# Antibody Fv variants against a DUF488 domain-containing protein

The target is a DUF488 domain-containing protein from Mesorhizobium.

Target sequence: MKIVTSSFFTKLPVEFAPISIARWAPQRFQGPTLRELTPGEWFRSIDVDEYRRRYLEQLDMLDPRETVRRIQDLAAGRAAALLCWERPRDGNFCHRGYVSAWLRDELGIDIYELGLDGCGHHHPKLPEAHRPGPTQPTLL

Starting Fv, with heavy (HC) and light (LC) chains each numbered sequentially: VH: EVQLVESGGGLVQPGGSLRLSCAASGFTFSSYDMNWVRQAPGKGLEWVSWIRSDGSNTYYADSVKGRFTISRDNAKNSLSLQMNSLRDEDTAVYYCARDVKLGLLHHMGVWGQGTTVTVSS VL: DIQMTQSPSSVSASVGDRVTITCRASQGINEQLAWYQQKPGKAPKFLIYADEDLVSGVPSRFSGSGSGTDFTLTISSLQPEDFATYYCLQTFTNLDTFGGGTKVEIK

A model of the two together, with the target as the first chain:
């Protein structure tokens, strides 16, 4: 079972089942929503550090094996694409990066952003401050 | 070549009815959502209605809801707009437009040339 | 119901000018904003989808930008074939809404 992350703006190859993890999907969107991975009501009005804290608390309440089983059921035999709004290369973080890190930590699953490199704690939609550092961290 | 050709426009009195058709060719019609958009003389564009590729869902602008019915016949590659209880403000050029798949978002990418409806006593 | 306010209603410009057209939504539309070009007597032509992505075959002098409620279409160097009326369209809700249009005319 292959799982990737992507955006509603990105063309999705037909072998991937679209699964929304956004609080709201586009109108006329024809895929399911996995509600437990959507961010809570707090998502609009907090900074990156508070966002991380709250989203990780939300993930900590979930069973990672059951979450993957739910993804597989919603994908109905296809590979799965977990979708949010942030574009792959726009420099903005998205909670889908935390899902990739979480499932890497809990289950050893490698979940990439579609068309990009990096998974888990190196996922490109994690905030740069929350990824493992480059070689030049504090000499600035 | 992808083509959309509207027909069925004409002159009609207020309170009358008219049925527009749109013939589709050059693509798999049953794979695409479809729209009607209109433009009154000298005015801007107004979206009218949308229908899902399999016909199972529709949306209407408030200005036409209850009076207009969008439908499709995928076996005949045909889109229709039944217009009842016509009013002077329904006078417009009516375009059919195909949704295009750019990402997972709705877009009206291919348009016909339009058919003219005139509602006049 | 989302209202789209497009400005200016018209602009007079010369070939080679930079032209900027704005569209303001009554609420956030999450960059679900398209731009269309229409010449007299013709159907609209699709230019830009998802705020900033050019449709294949559209010249690179056209660009879109914006976020939240405020969006712009820019023509970096106006060409004779660009004299037309331009419309924005929001597709954030199930009730698609066009802006009122901006006519770009020869000065």
């Amino acid at each position: 079972m292959k799982i990737v992350t992507s955006s509603f703006f990105t063309k999705l190859p037909v072998e991937f089942a679209p699964i929304s993890i956004a609080r709201w999907a586009p109108q006329r969107f024809q895929g399911p929503t996995l509600r437990e991975l959507t961010p809570g009501e707090w998502f609009r009005s907090i900074d990156v550090d508070e966002y991380r804290r709250r989203y990780l608390e939300q993930l900590d309440m979930l069973d990672p094996r059951e979450t993957v089983r739910r993804i597989q059921d919603l994908a109905a035999g296809r590979a799965a694409a977990l979708l949010c709004w942030e574009r792959p290369r726009d420099g903005n973080f998205c909670h889908r990066g935390y899902v990739s890190a979480w499932l890497r930590d809990e289950l050893g699953i490698d979940i990439y952003e579609l068309g990009l490199d990096g998974c888990g704690h190196h996922h490109p939609k994690l905030p740069e401050a929350h990824r493992p550092g480059p070689t030049q961290p504090t000499l600035l | 070549e992808v083509q959309l050709v509207e027909s069925g426009g004409g002159l009609v009195q207020p309170g009358g009815s008219l049925r527009l058709s749109c013939a589709a060719s050059g693509f798999t019609f049953s794979s695409y959502d479809m729209n009607w958009v209109r433009q009154a003389p000298g005015k801007g564009l107004e979206w009218v209605s949308w229908i899902r590729s399999d016909g199972s869902n529709t949306y209407y602008a408030d200005s036409v809801k209850g009076r207009f019915t969008i439908s499709r016949d995928n076996a005949k590659n045909s889109l229709s707009l039944q217009m009842n209880s016509l009013r002077d403000e329904d006078t417009a050029v009516y375009y059919c437009a195909r949704d295009v798949k750019l990402g997972l978002l709705h877009h009206m990418g291919v348009w016909g040339q339009g058919t003219t409806v005139t509602v006049s006593s | 119901d989302i209202q789209m306010t497009q400005s200016p209603s018209s602009v007079s410009a010369s070939v080679g000018d930079r032209v900027t057209i704005t569209c303001r939504a009554s609420q956030g539309i999450n960059e679900q904003l398209a731009w269309y070009q229409q010449k007299p007597g013709k159907a609209p032509k699709f230019l830009i989808y998802a705020d900033e992505d050019l449709v294949s075959g559209v010249p690179s002098r056209f660009s879109g930008s914006g976020s939240g409620t405020d969006f712009t279409l820019t023509i970096s160097s106006l060409q004779p074939e660009d004299f037309a009326t331009y419309y924005c369209l929001q597709t954030f809700t199930n009730l698609d809404t066009f802006g009122g249009g901006t006519k770009v005319e020869i000065k």

None of these binders has been made or assayed, and all structures and binding effects are predictions.

## HC L104K

The replacement HC L104K, in CDR-H3, is expected to hurt greatly relative to the starting design, which remains the baseline. HC Leu104 lies against target Phe8 and Leu83 and shares a backbone hydrogen bond with Phe8. With lysine, no reliable binding arrangement emerges, plausibly because a charged side chain is costly to bury among these nonpolar residues.

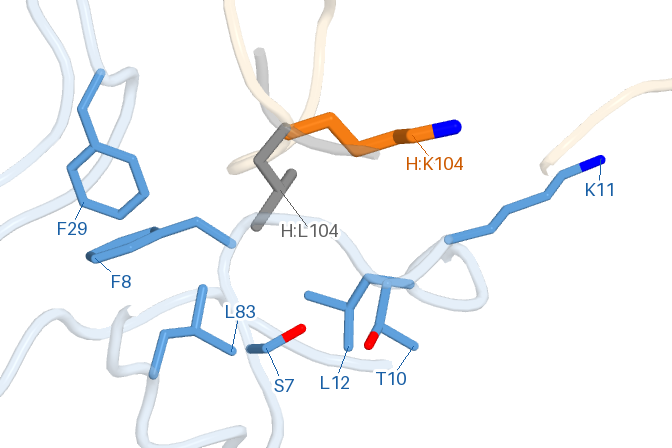
HC L104K, with the old side chain in gray, the new one in orange, and target residues including Phe8, Phe29 and Leu83 in blue. Dashes in these pictures mark polar contacts in a single prediction; a bond that most other predictions lack is treated as absent in the text.

## LC T91L

The calculation strongly favors LC T91L, in CDR-L3, and this design becomes the baseline. Threonine has no consistent target partner, whereas leucine rests against target Gln27. The longer nonpolar side chain may fill space that threonine leaves open. That apparently outweighs several losses: LC Asn30 leaves target Trp85, and target Arg87 loses its hydrogen bond to the LC Ala50 backbone and its salt bridge to LC Glu52.

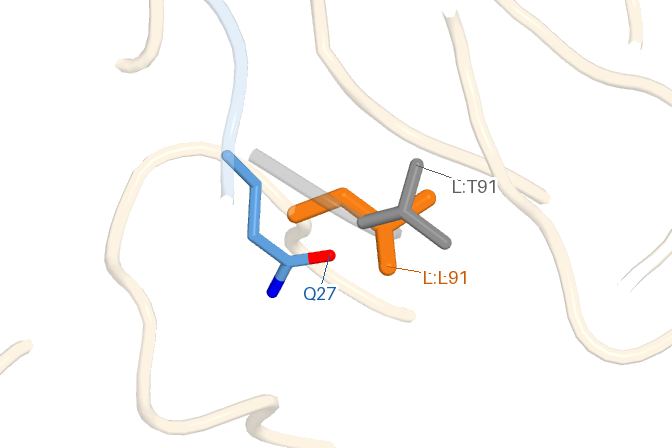
LC T91L beside target Gln27.

## HC G103S

HC G103S, in CDR-H3, is strongly disfavored, so glycine stays. HC Gly103 only grazes the target loop from Phe8 to Lys11, and the serine variant cannot be placed on the target with confidence. Glycine may be needed for its small size or for backbone conformations that other residues adopt less readily.

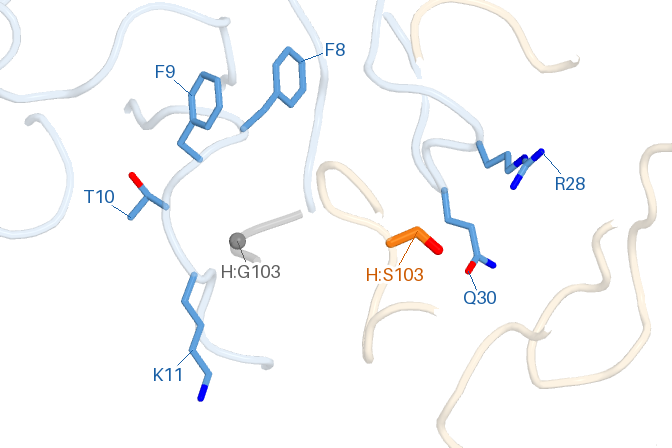
HC G103S laid onto the baseline's pose, with target Phe8 to Lys11, Arg28 and Gln30.

## HC Y59R

In CDR-H2, HC Y59R is expected to hurt considerably and is not kept. The tyrosine packs against target Arg28, but the arginine finds no lasting contact, perhaps because the two positive charges repel. Target Arg28 also changes partners, gaining HC Asn35, HC Asp99 and HC His106 while losing its hydrogen bond to the LC Asn94 backbone.

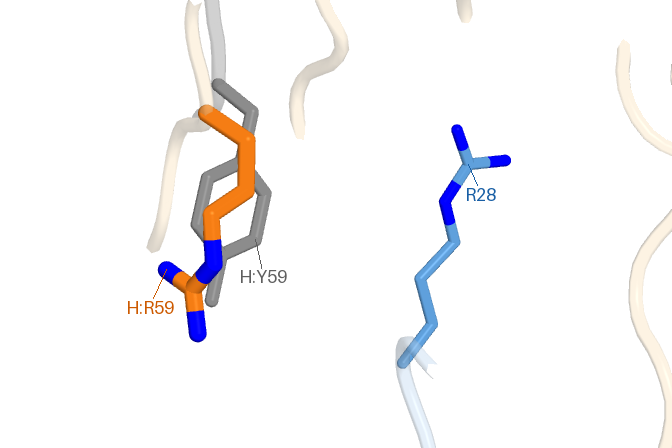
HC Y59R with target Arg28.

## LC L91I

LC L91I is disfavored by the calculation, leaving leucine in the baseline. Leucine's packing against target Gln27 gives way to a hydrogen bond from the isoleucine backbone. New contacts elsewhere, from HC Arg52, LC Asn30 and LC Ala50 to target Gln30, Trp85 and Arg87 respectively, do not compensate. Isoleucine and threonine both branch next to the backbone, which suggests that leucine's more distant branch fits this site better.

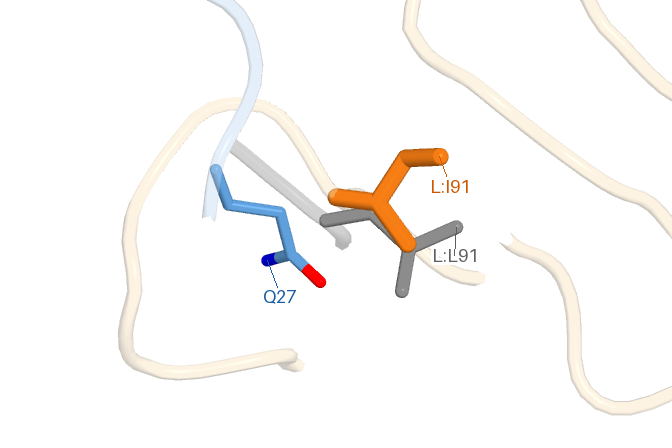
LC L91I next to target Gln27.

## HC H107Y

HC H107Y, in CDR-H3, is expected to help and joins the baseline. Neither histidine nor tyrosine keeps a steady hold on the target. Elsewhere, HC Leu105 gains packing against target Phe8, LC Asn30 returns to target Trp85, and the LC Ala50 backbone again bonds to target Arg87, while LC Phe92 leaves target Trp24. The benefit may come indirectly through loop shape, but the contacts do not establish a cause.

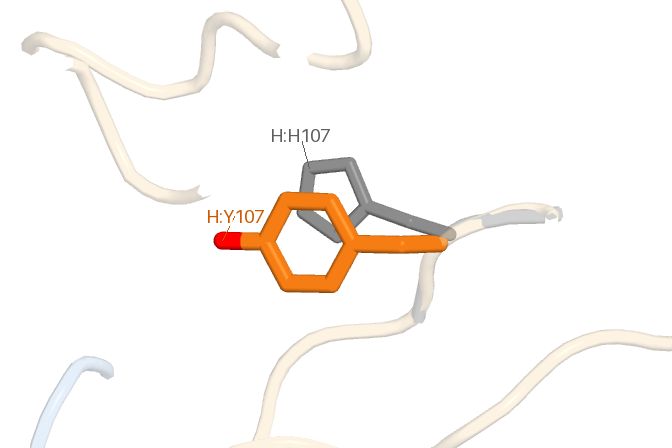
HC H107Y, with no target residue near enough to be drawn.

## LC N30Y

The calculation is essentially indifferent to LC N30Y, in CDR-L1, and the baseline retains asparagine. Both side chains lie against target Trp85, and the variant adds packing between LC Glu31 and target Phe9. An aromatic ring seems to offer no net advantage over the small amide here.

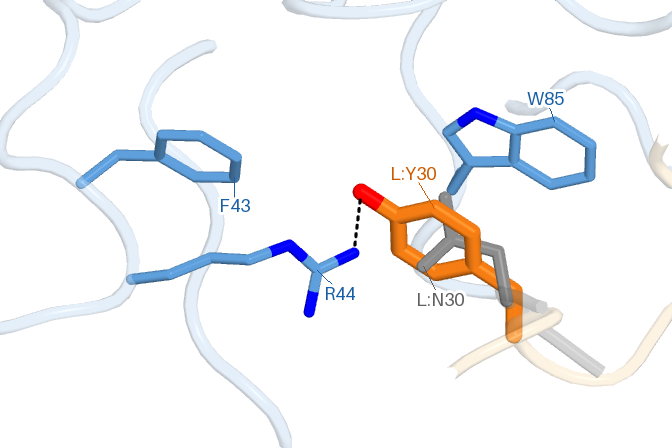
LC N30Y with target Phe43, Arg44 and Trp85.

## HC G103S alongside HC Tyr107

On the baseline that now carries HC Tyr107, HC G103S is again expected to hurt severely and is set aside. This time serine packs against target Phe9, where glycine only brushes the loop, and HC His106 gains contact with target Arg28. However, LC Phe92 and LC Asn94 lose their hydrogen bonds to the backbones of target Gln27 and Arg28, respectively. Even a small side chain here may shift how CDR-L3 meets the target.

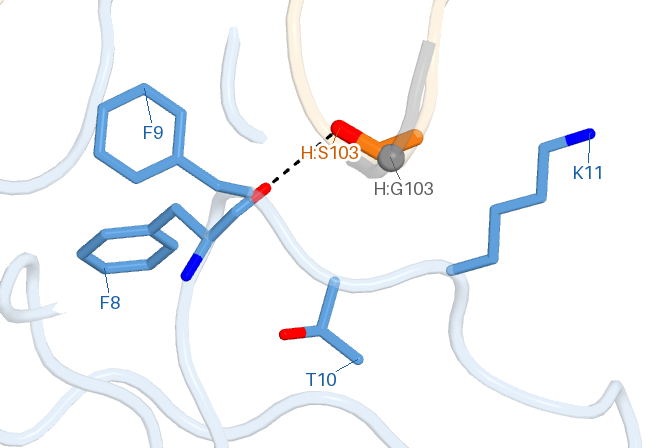
HC G103S near target Phe8, Phe9, Thr10 and Lys11.

## HC N35D

HC N35D, in CDR-H1, is expected neither to help nor to hurt, and the baseline stands. Asparagine scarcely reaches target Arg28, while aspartate forms a salt bridge with it. Meanwhile, LC Leu91 loses its packing against target Gln27. This loss, or the cost of stripping water from a carboxylate, may cancel the value of the ion pair.

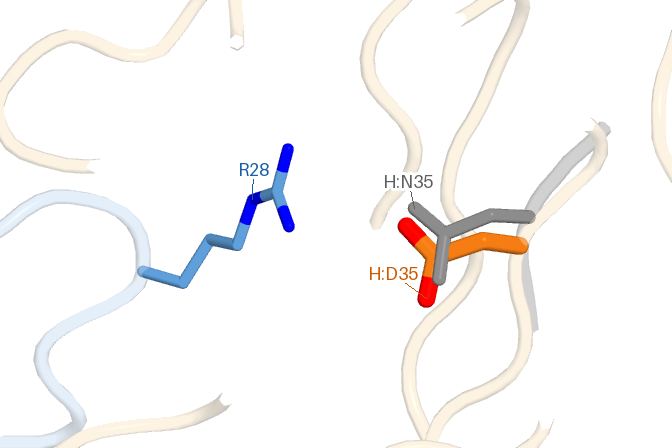
HC N35D beside target Arg28.

## LC Q32A

Favored by the calculation, LC Q32A in CDR-L1 is carried forward. Alanine retains glutamine's packing against target Trp85. HC His106 gains a backbone hydrogen bond to target Gln27 and packing against target Arg28, and LC Glu31 meets target Phe9. In exchange, HC Leu104 leaves target Leu12, and hydrogen bonds from the LC Leu91 and LC Thr93 backbones to target Gln27 are lost, although LC Leu91 pairs with that residue's main chain in the new baseline. The smaller side chain may let neighboring loops settle more comfortably.

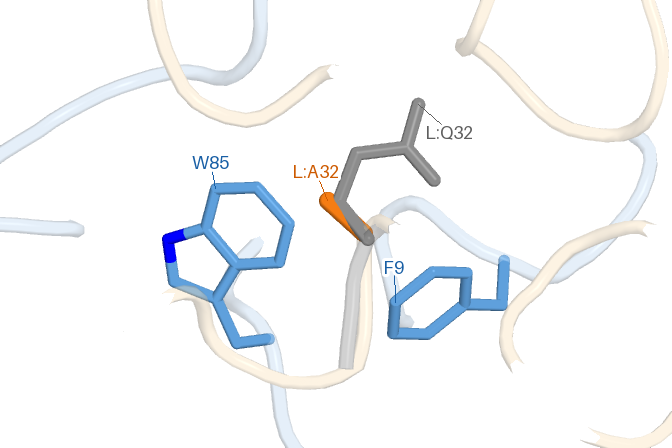
LC Q32A with target Phe9 and Trp85.

## HC L105T

The calculation heavily disfavors HC L105T, in CDR-H3, so leucine is retained. Threonine touches the same target residues, Phe8, Phe9 and Pro26, but its shorter, more polar side chain probably covers this hydrophobic patch less well. Backbone hydrogen bonds from HC His106, LC Leu91 and LC Phe92 to target Gln27 also disappear, while HC Asp99 gains a salt bridge with target Arg28.

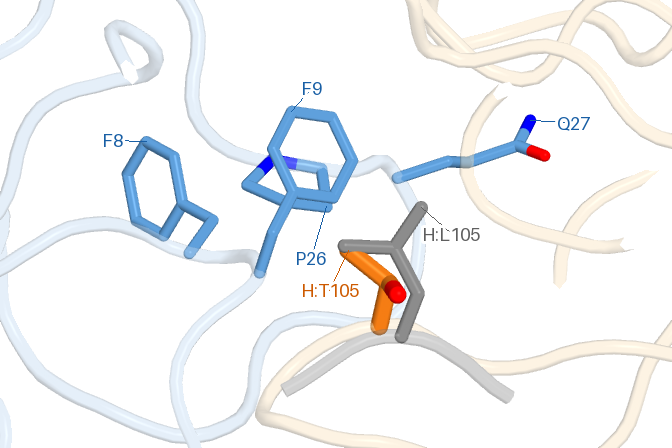
HC L105T among target Phe8, Phe9, Pro26 and Gln27.

## HC L104Y

HC L104Y is expected to hurt substantially and is not adopted. Tyrosine preserves leucine's backbone bond to target Phe8 and its packing against Phe8, Phe29 and Leu83, and also reaches target Leu12 and Pro18. Yet LC Leu91 and LC Phe92 lose their backbone bonds to target Gln27, and LC Phe92 leaves target Trp24. The bulkier ring appears to gain local contact at the expense of CDR-L3.

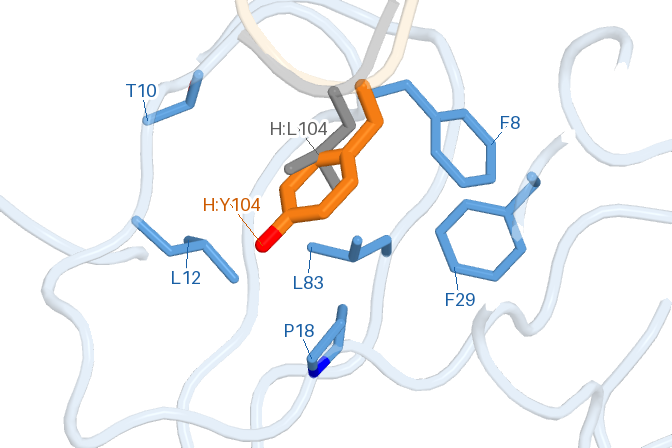
HC L104Y with target Phe8, Thr10, Leu12, Pro18, Phe29 and Leu83.

## HC W50E

HC W50E, in CDR-H2, is sharply disfavored, and tryptophan remains. Both residues pack against target Arg28, and glutamate adds a salt bridge. Target Gln27, however, loses its contacts with HC His106 and LC Leu91 while gaining a bond to the LC Asn94 backbone. The broad indole ring may position this target loop better than an extra charge can.

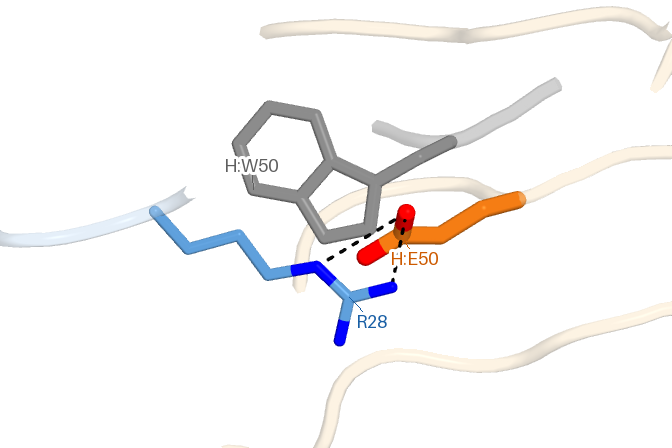
HC W50E next to target Arg28.

## LC D96H

In CDR-L3, LC D96H is expected to hurt a great deal, so the baseline keeps aspartate. LC Asp96 hydrogen-bonds to target Gln27 and forms a salt bridge with target Arg28. Histidine touches both and hydrogen-bonds to the arginine, whose salt bridge passes to HC Asp99, while LC Leu91 loses its hold on target Gln27. The missing charge and the added bulk could each contribute.

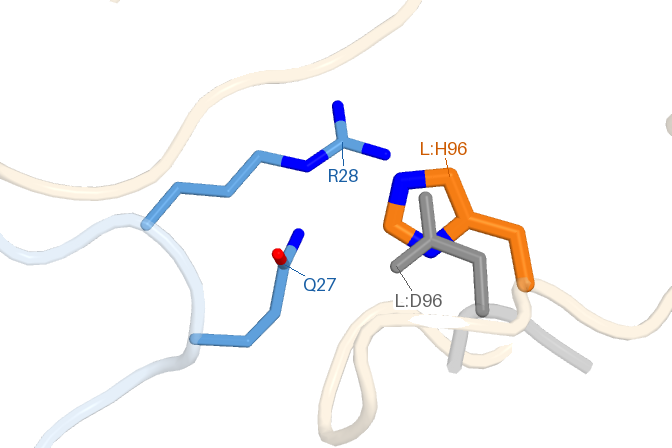
LC D96H with target Gln27 and Arg28.

## HC R52G

HC R52G, in CDR-H2, is neither favored nor disfavored to any clear degree, and the baseline is unchanged. Arginine rests against target Gln30, whereas glycine makes no persistent contact, suggesting that this interaction adds little to predicted binding.

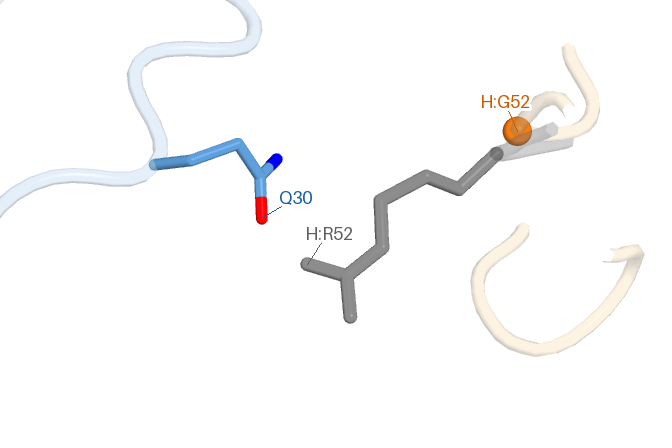
HC R52G beside target Gln30.

## LC T91L, HC H107Y and LC Q32A together

The best design of the series carries these three replacements. The calculation strongly favors it over the starting design and predicts its interface with confidence.

Final sequence: VH: EVQLVESGGGLVQPGGSLRLSCAASGFTFSSYDMNWVRQAPGKGLEWVSWIRSDGSNTYYADSVKGRFTISRDNAKNSLSLQMNSLRDEDTAVYYCARDVKLGLLHYMGVWGQGTTVTVSS VL: DIQMTQSPSSVSASVGDRVTITCRASQGINEALAWYQQKPGKAPKFLIYADEDLVSGVPSRFSGSGSGTDFTLTISSLQPEDFATYYCLQLFTNLDTFGGGTKVEIK

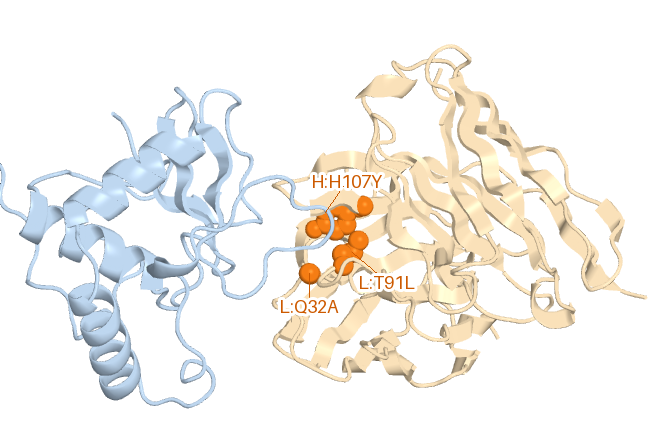
The whole final complex, with the target in pale blue, the binder in pale orange, and the LC T91L, HC H107Y and LC Q32A side chains as orange spheres.

The predictions favor a binder that holds the target's Gln27–Arg28 loop while covering the hydrophobic surface around Phe8 and Phe9. At the loop, they prefer leucine to threonine or isoleucine at LC 91, a compact acid at LC 96, and aromatic residues to the charged ones tried at HC 50 and HC 59. At the hydrophobic surface, they prefer leucines at HC 104 and HC 105, preceded by glycine at HC 103. A small alanine at LC 32 is favored beside target Trp85, and tyrosine at HC 107 seems to help indirectly. LC Glu31, Glu52 and Asp53 pair with target Arg87, although no replacement tests their importance.

The calculation disfavors lysine or a bulky ring at HC 104, a short polar residue at HC 105, and even serine at HC 103, while tolerating the replacements tried at LC 30, HC 35 and HC 52. Extra packing or a new salt bridge to target Arg28 is not in itself expected to help, particularly when the CDR-L3 backbone loses its pairing with target Gln27.